The target is a bacterial DUF2249 domain-containing protein.

Target sequence: MTDDVRERLDVRPVAPSQRYDRIIGVYESLETGQAMELVVDHDPTCMYYTLEATRGRDAFAFDYLDRGPRVWRVRVRKLRDVETRDPFGVAD

Starting binder, a 90-residue minibinder: NNFNFAVANGGFASPQSLIAALALKVAQLKPKDYDRLIKKNRKLLKAAMKKHKMTPDELADGVESFIEENLGMPLEGADEFRAILRKYLQ

Co-folded model of the target and the binder:
Amino acid sequence: MTDDVRERLDVRPVAPSQRYDRIIGVYESLETGQAMELVVDHDPTCMYYTLEATRGRDAFAFDYLDRGPRVWRVRVRKLRDVETRDPFGVAD
Amino acid sequence: NNFNFAVANGGFASPQSLIAALALKVAQLKPKDYDRLIKKNRKLLKAAMKKHKMTPDELADGVESFIEENLGMPLEGADEFRAILRKYLQ
């Protein structure tokens, strides 16, 4: 099959406080079936659990391409187009 | 209407998933809103903590660390948040 990585995002030069919005912004821009490659300076487990909590385990794939120690590369694929979930959402 | 469906599909898959979900919600709020958040979700949080054998202090530690590591900022009102978790989730 052809390469289906839609976008590569390296957040190592991005200020820590801005990384979340940048990563989620790219993920939200993906169409179903598309992937992004995330490049970071540490194991991005927080982002894995963010997507699990807000999209659900079945909505994405999270595949390590490089496991550090200095450079971590992860391919994140959108498997289903679901709205952000808030388990603690407010009723009317 | 199978209760196993709700547990299998509606609960938190891991302690880290619970921490992530709560932390992301808390990060959207001001300290003045923490009491209402935790009180409103007391039943859900107690059930998830029991399932994953978490204490209020472990949950507080996890939320503080998640916000710092994932959002690059300290939790505003961290001592107050911990006190609120102890108040409702003990």

All structures and binding effects described here are model predictions, and experiments might show something different.

## Variant 1: positions 14, 24, 69 and 72

The first variant combined S to R at position 14, L to F at 24, E to R at 69 and G to Q at 72. Binder L24 had packed against target Y20 and T50, while the other three only grazed the target. Introducing these mutations lowered the predicted affinity sharply. No reliable binding arrangement emerged, so the cause could not be traced, and the starting design remained the current lead.

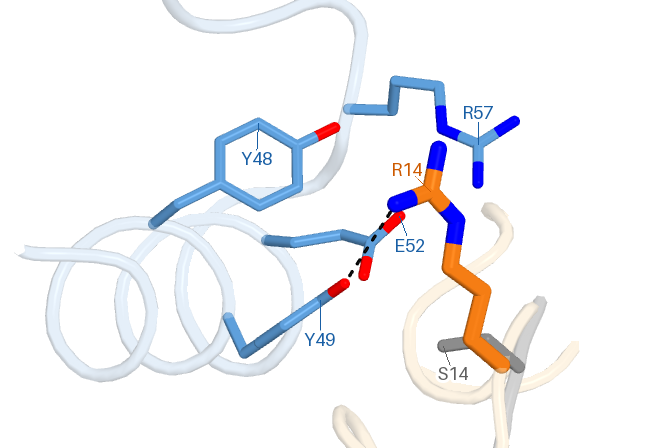
S to R at position 14 near target Y49, E52 and R57, with the old side chain gray, the new one orange and target residues blue. Each close-up shows one of several predicted models, with close polar atoms joined by dashes; some don't hold up in repeat predictions, and the text doesn't count them.

## Variant 2: position 13

A to P at position 13 changed a loop residue that lightly brushed target E52 and R57. For predicted binding, the mutation was inconsequential and was not kept. Proline rested against both residues and binder S14 gained a hydrogen bond to E52, but these surface contacts apparently added little.

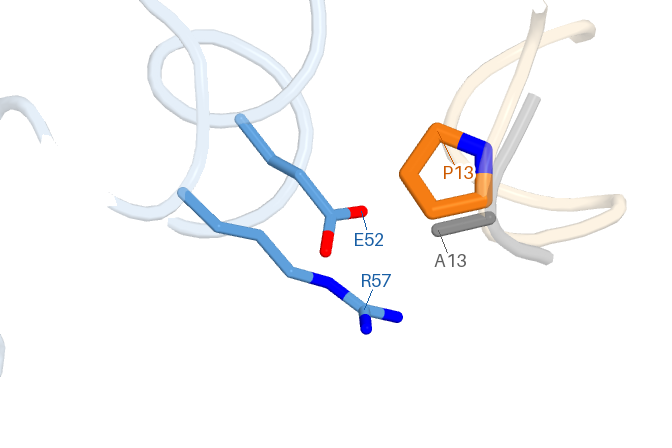
A to P at position 13, beside target E52 and R57.

## Variant 3: position 70

N to L at position 70, in helix 3, replaced a residue that touched target C46 and hydrogen-bonded to T50. According to the prediction, this variant bound better, and it became the current lead. Leucine gave up the hydrogen bond and packed on target Y20, while binder K40 gained contact with target G89. Covering an aromatic ring with a nonpolar side chain was probably worth more than the polar contact.

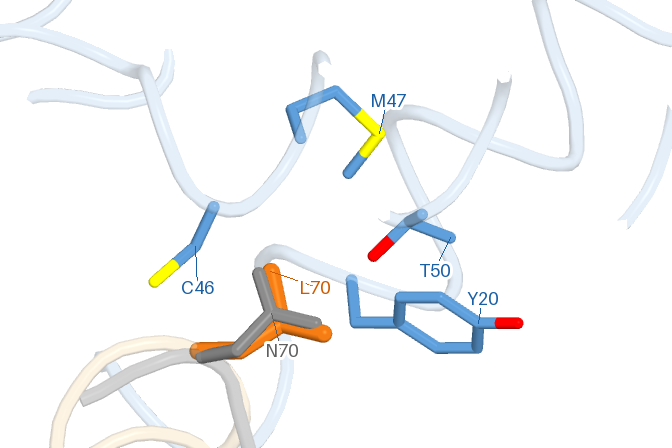
N to L at position 70, among target Y20, C46, M47 and T50.

## Variant 4: position 70

L to E at position 70 put a charge where leucine had met target Y20. Introducing it lowered the predicted affinity, so leucine stayed. Glutamate lay against target C46 instead, and binder L24 lost its contact with target T50. A carboxylate is costly to strip of water, and this largely nonpolar patch probably offered little in return.

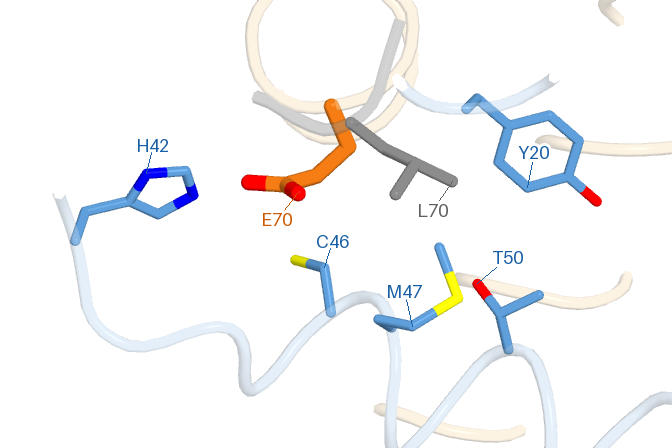
L to E at position 70, with target Y20, H42, C46, M47 and T50.

## Variant 5: positions 5, 17, 66 and 70

This variant carried F to S at position 5, S to A at 17, F to L at 66 and L to K at 70. The old residues had, respectively, touched target R85, hydrogen-bonded to E52, and packed on C46 and Y20. For predicted binding, the combination was very harmful and was dropped. Binder S5 made no lasting contact and A17 traded the hydrogen bond for packing on target Y49, though L66 and K70 kept their partners. The charge at 70 may have contributed, but its effect was not isolated.

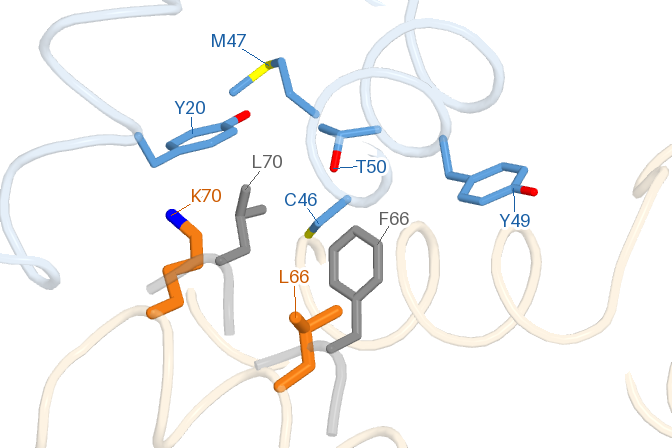
L to K at position 70 and F to L at 66, near target Y20, C46 and T50.

## Variant 6: position 14

S to A at position 14 removed a loop hydroxyl that only skimmed target Y49, E52 and R57. The variant was predicted to bind about as well as the current lead, which was retained. The binder shifted on the target and alanine made no persistent contact, suggesting that the hydroxyl was dispensable in this design.

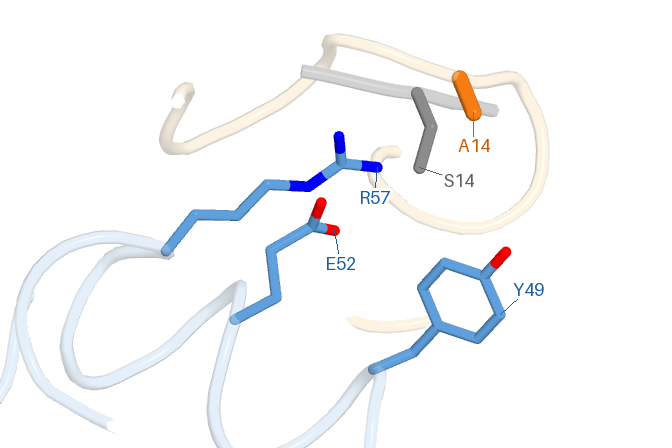
S to A at position 14, near target Y49, E52 and R57.

## Variant 7: position 25

K to Q at position 25 altered a helix 1 residue that formed a salt bridge with target D86, packed on F88 and hydrogen-bonded to the V90 backbone. Introducing it lowered the predicted affinity, and lysine was kept. Glutamine still touched F88 and hydrogen-bonded to D86, but the salt bridge and backbone bond were gone. Lysine's positive charge and longer reach probably suited this acidic loop better.

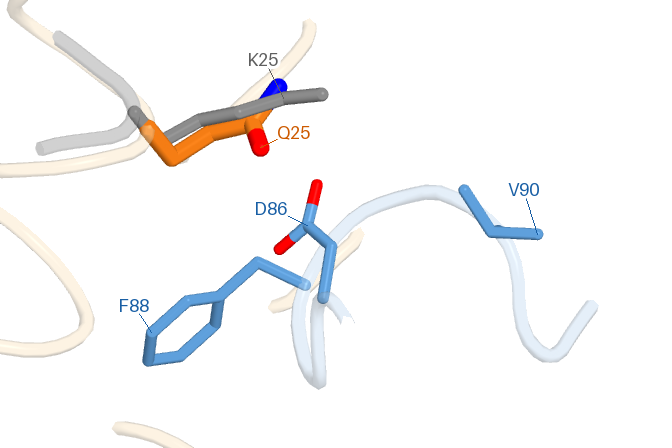
K to Q at position 25, facing target D86, F88 and V90.

## Variant 8: positions 13, 21, 41 and 66

The mutations were A to L at position 13, A to F at 21, N to F at 41 and F to I at 66. Binder A13 had grazed target E52 and R57, and F66 had touched C46. Binder A21 and N41 both packed on target F88, with N41 also hydrogen-bonding to the G89 backbone. For predicted binding, the set was severely harmful and was discarded. The complex had no dependable arrangement to inspect, though two added rings may have crowded the space for F88.

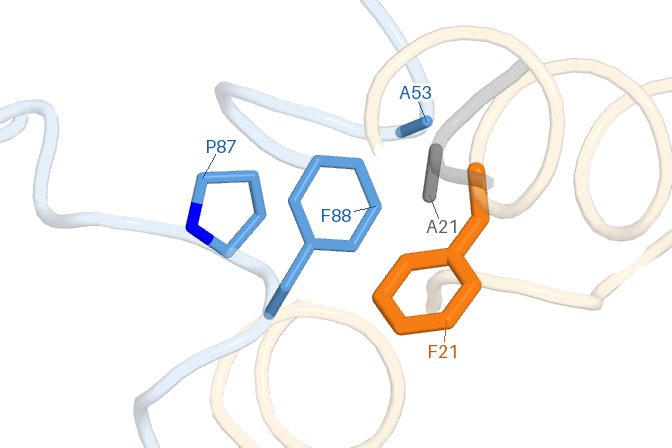
A to F at position 21, near target A53, P87 and F88.

## Variant 9: positions 3, 13, 18 and 66

This variant joined F to Y at position 3, A to P at 13, L to F at 18 and F to H at 66. Binder F3 and L18 had no stable contacts, A13 brushed target E52 and R57, and F66 lay on C46. According to the prediction, it bound better and became the current lead, with all four mutations carried forward.

Binder Y3 packed on target R85, P13 touched E52 and made a backbone hydrogen bond to R57, and F18 just reached F88. Binder H66 kept C46 and hydrogen-bonded to T50, plausibly replacing the bond given up at position 70. No single mutation could be credited, and P13 alone had earlier been neutral.

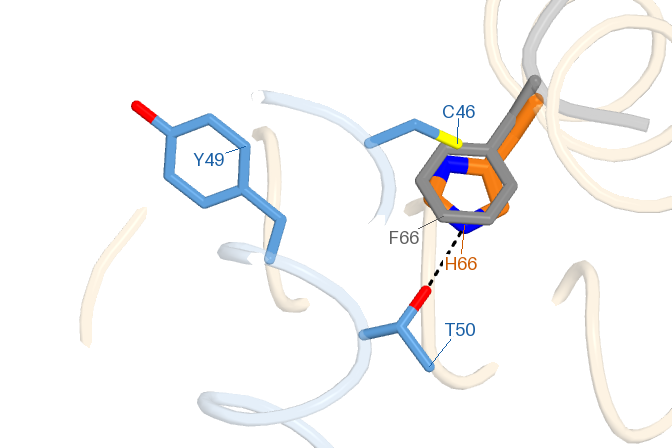
F to H at position 66, beside target C46, Y49 and T50.

## Variant 10: position 33

D to N at position 33 neutralized a helix 2 residue with no lasting target contact. Introducing it left the predicted affinity about the same, and it was not adopted. Asparagine also stayed clear of the target, so charge here seemed to matter little.

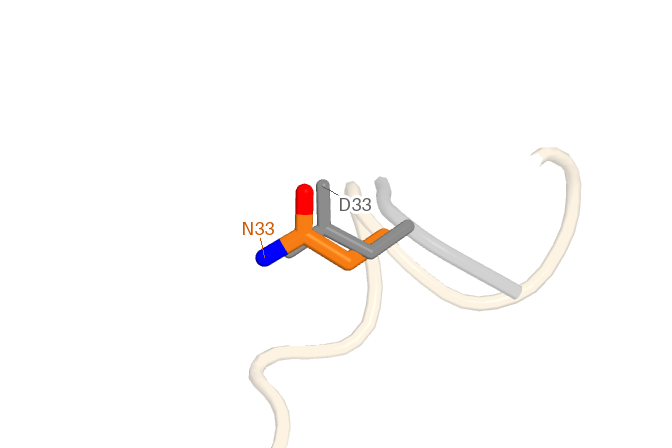
D to N at position 33, with no target residue close enough to show.

## Variant 11: position 69

E to D at position 69 shortened a helix 3 side chain resting on target C46. For predicted binding, this made little difference, and the current lead stood. Aspartate kept C46 and hydrogen-bonded to target H42, but binder S14 and S17 lost their contacts with target E52. Gains and losses may have cancelled.

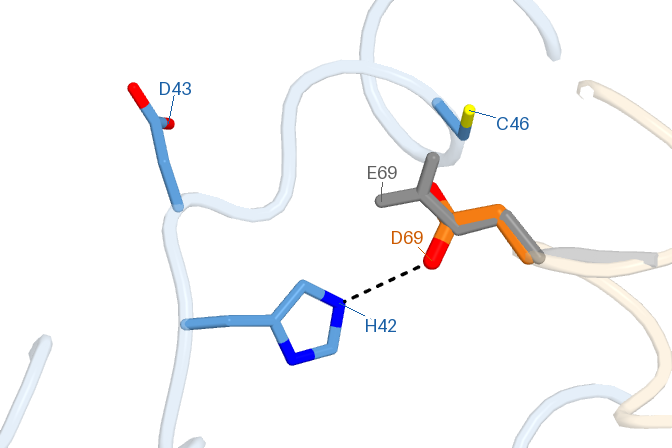
E to D at position 69, near target H42, D43 and C46.

## Variant 12: positions 3, 7, 12 and 21

Here Y to F at position 3 accompanied V to I at 7, F to Y at 12 and A to P at 21. The old residues had all packed along target R85, P87 and F88. The variant was predicted to bind far worse than the current lead and was set aside. Binder I7 and Y12 lost steady contact, F3 only grazed P87 and F88, and P21 met A53 and P87 instead of F88. Looser packing around this target loop was a likely cause, and proline may also have distorted helix 1.

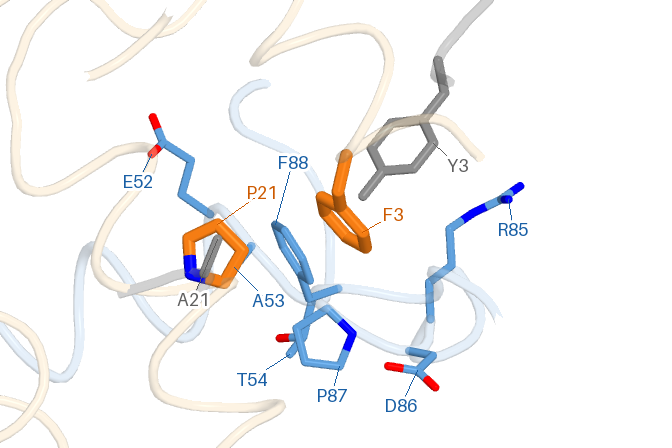
Y to F at position 3 and A to P at 21 near target A53, R85, P87 and F88, with the old binder laid onto the new pose.

## Variant 13: positions 18, 20, 40 and 66

The mutations were F to E at position 18, A to V at 20, K to I at 40 and H to M at 66. Binder F18 and K40 had brushed target F88 and D92, respectively, A20 packed on Y49, and H66 touched C46 and hydrogen-bonded to T50. Introducing the set greatly lowered the predicted affinity, so none was kept. Binder V20 reached target T50 and I40 met V90, but M66 lacked the hydrogen bond and L70 left target Y20. These losses, or the new charge near F88, may have outweighed the added packing.

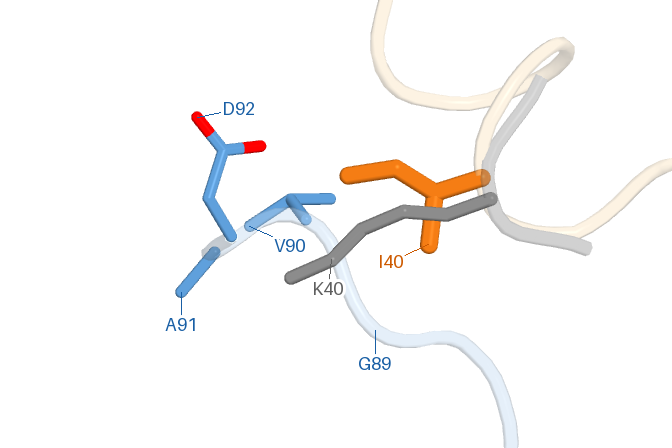
K to I at position 40, beside target G89, V90, A91 and D92.

## Variant 14: position 14

S to W at position 14 replaced a serine that, in the current lead, hydrogen-bonded to target E52. For predicted binding, the mutation was very harmful, and serine stayed. Tryptophan found no stable contact, and binder P13 and S17 no longer packed on E52, although S17 gained a hydrogen bond to it. Since alanine had been tolerated earlier, bulk was a likelier problem than the missing hydroxyl.

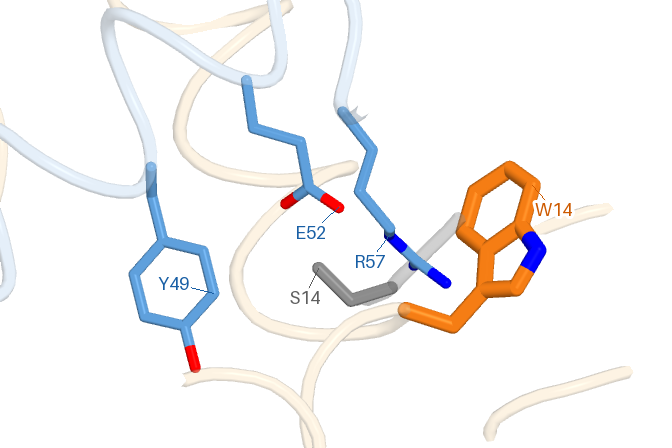
S to W at position 14, near target Y49, E52 and R57.

## Variant 15: positions 13, 20, 66 and 71

This variant combined P to W at position 13, A to V at 20, H to F at 66 and L to I at 71. Binder P13 had contacted target E52 and R57, A20 had met Y49, H66 had engaged C46 and T50, and L71 had packed on Y20. According to the prediction, it bound far worse, leaving the current lead in place. Binder W13 and F66 lacked their predecessors' hydrogen bonds, I71 lost target Y20, and V20 spread onto T50 and A53. The β-branched residues may have fitted their helices poorly, but neither was tested alone.

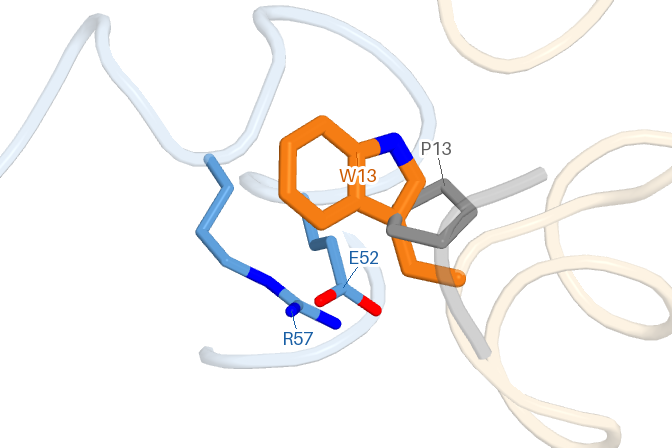
P to W at position 13, against target E52 and R57.

## Variant 16: positions 16, 21, 36 and 70

Q to M at position 16 came with A to L at 21, R to E at 36 and L to Q at 70. Binder Q16 had packed on target Y49, A21 on F88, and L70 on Y20 and C46, while R36 grazed D92. Introducing these mutations lowered the predicted affinity steeply, and they were dropped. Binder M16 kept Y49, E36 brushed V90, and Q70 added target M47 and a hydrogen bond to T50. However, L21 now lay on target P87 and F88 while binder F12 lost both, suggesting that the larger residue had displaced it.

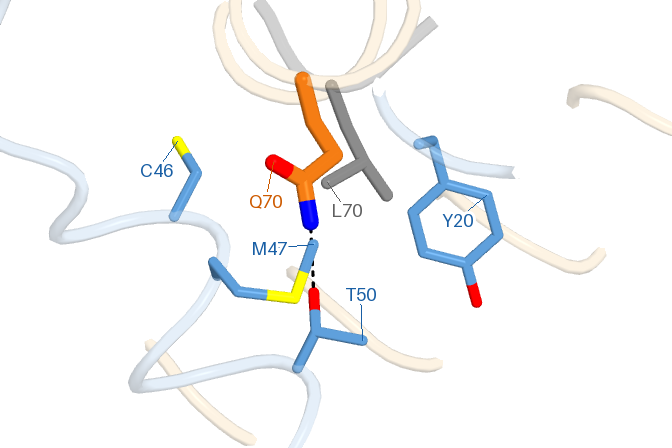
L to Q at position 70, among target Y20, C46, M47 and T50.

## Variant 17: position 5

F to E at position 5 changed a loop residue that had no steady target contact in the current lead. For predicted binding, it was inconsequential and was not retained. Glutamate made no lasting contact either, while binder Y3 and N4 found new ones, as might be expected of an adaptable chain end.

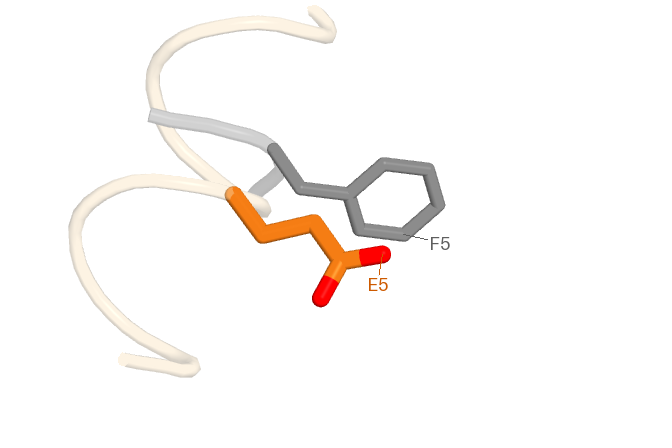
F to E at position 5, with no target residue near enough to draw.

## Variant 18: position 72

G to Y at position 72 added a ring where the binder had skimmed target P16 and S17. The variant was predicted to bind much like the current lead, so glycine stayed. Tyrosine packed on target P16, but binder Y3 lost target R85. The extra contact at the rim apparently brought no net benefit.

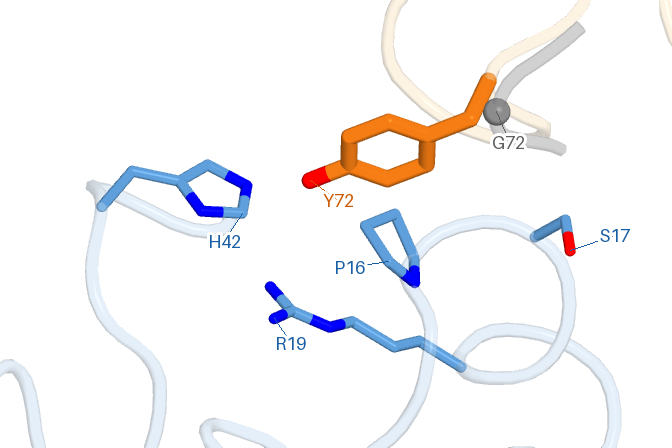
G to Y at position 72, near target P16, S17, R19 and H42.

## Variant 19: position 26

V to A at position 26 trimmed a helix 1 residue with no persistent target contact. Introducing it raised the predicted affinity, and the variant became the current lead. Alanine made no steady contact either, while binder L70 gained target T50 and Y3 lost R85. These contacts did not clearly explain the gain, though alanine's stronger helix preference may have steadied the helix.

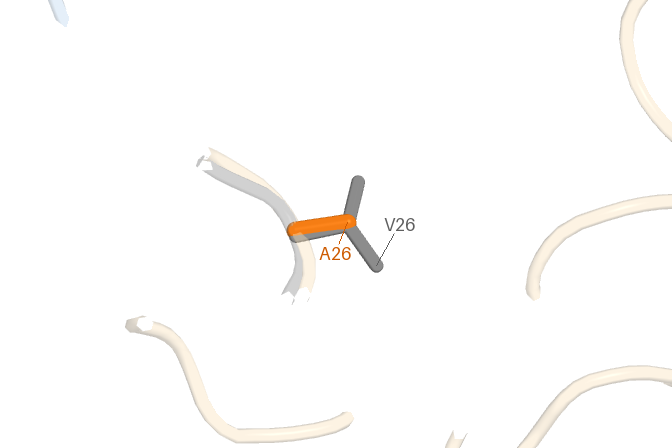
V to A at position 26, with no target residue within drawing range.

## The final design

Variant 19 was the best design overall, predicted to bind far better than the start and with a confidently modelled interface. It carried F to Y at position 3, A to P at 13, L to F at 18, V to A at 26, F to H at 66 and N to L at 70.

Final sequence: NNYNFAVANGGFPSPQSFIAALALKAAQLKPKDYDRLIKKNRKLLKAAMKKHKMTPDELADGVESHIEELLGMPLEGADEFRAILRKYLQ

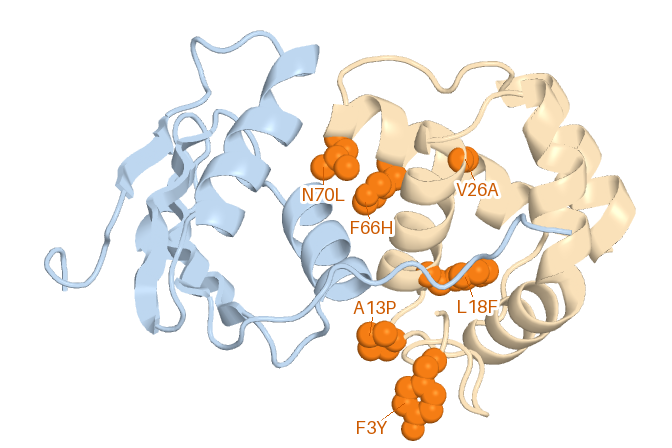
The final complex, with the target pale blue, the binder pale orange and side chains that differ from the start as orange spheres.

## What the target wants from a binder

The predictions favored a snug, mostly nonpolar pocket for target F88, formed by binder F12, A21, L22, K25, N41, L44 and L45. They also favored lysine at 25 to pair with target D86. Binder R36 and K40 made salt bridges to target D92 in the final model, though neither was tested alone.

On the target's helical face, the predictions favored leucine at 70, packing with binder L71 against target Y20. Binder L24 and H66 met target T50, the histidine through a hydrogen bond, and Q16 and A20 covered Y49. Near target E52, compact residues such as binder P13, S14 and S17 fitted well, and alanine was preferred to valine at 26.

The clearest things to avoid were glutamate at 70, loss of the charge at 25 and bulk at 14. Replacing alanine at 20 or 21 always accompanied large predicted losses, but only within combinations. Extra contacts at the rim, as at 69 and 72, did little for predicted affinity.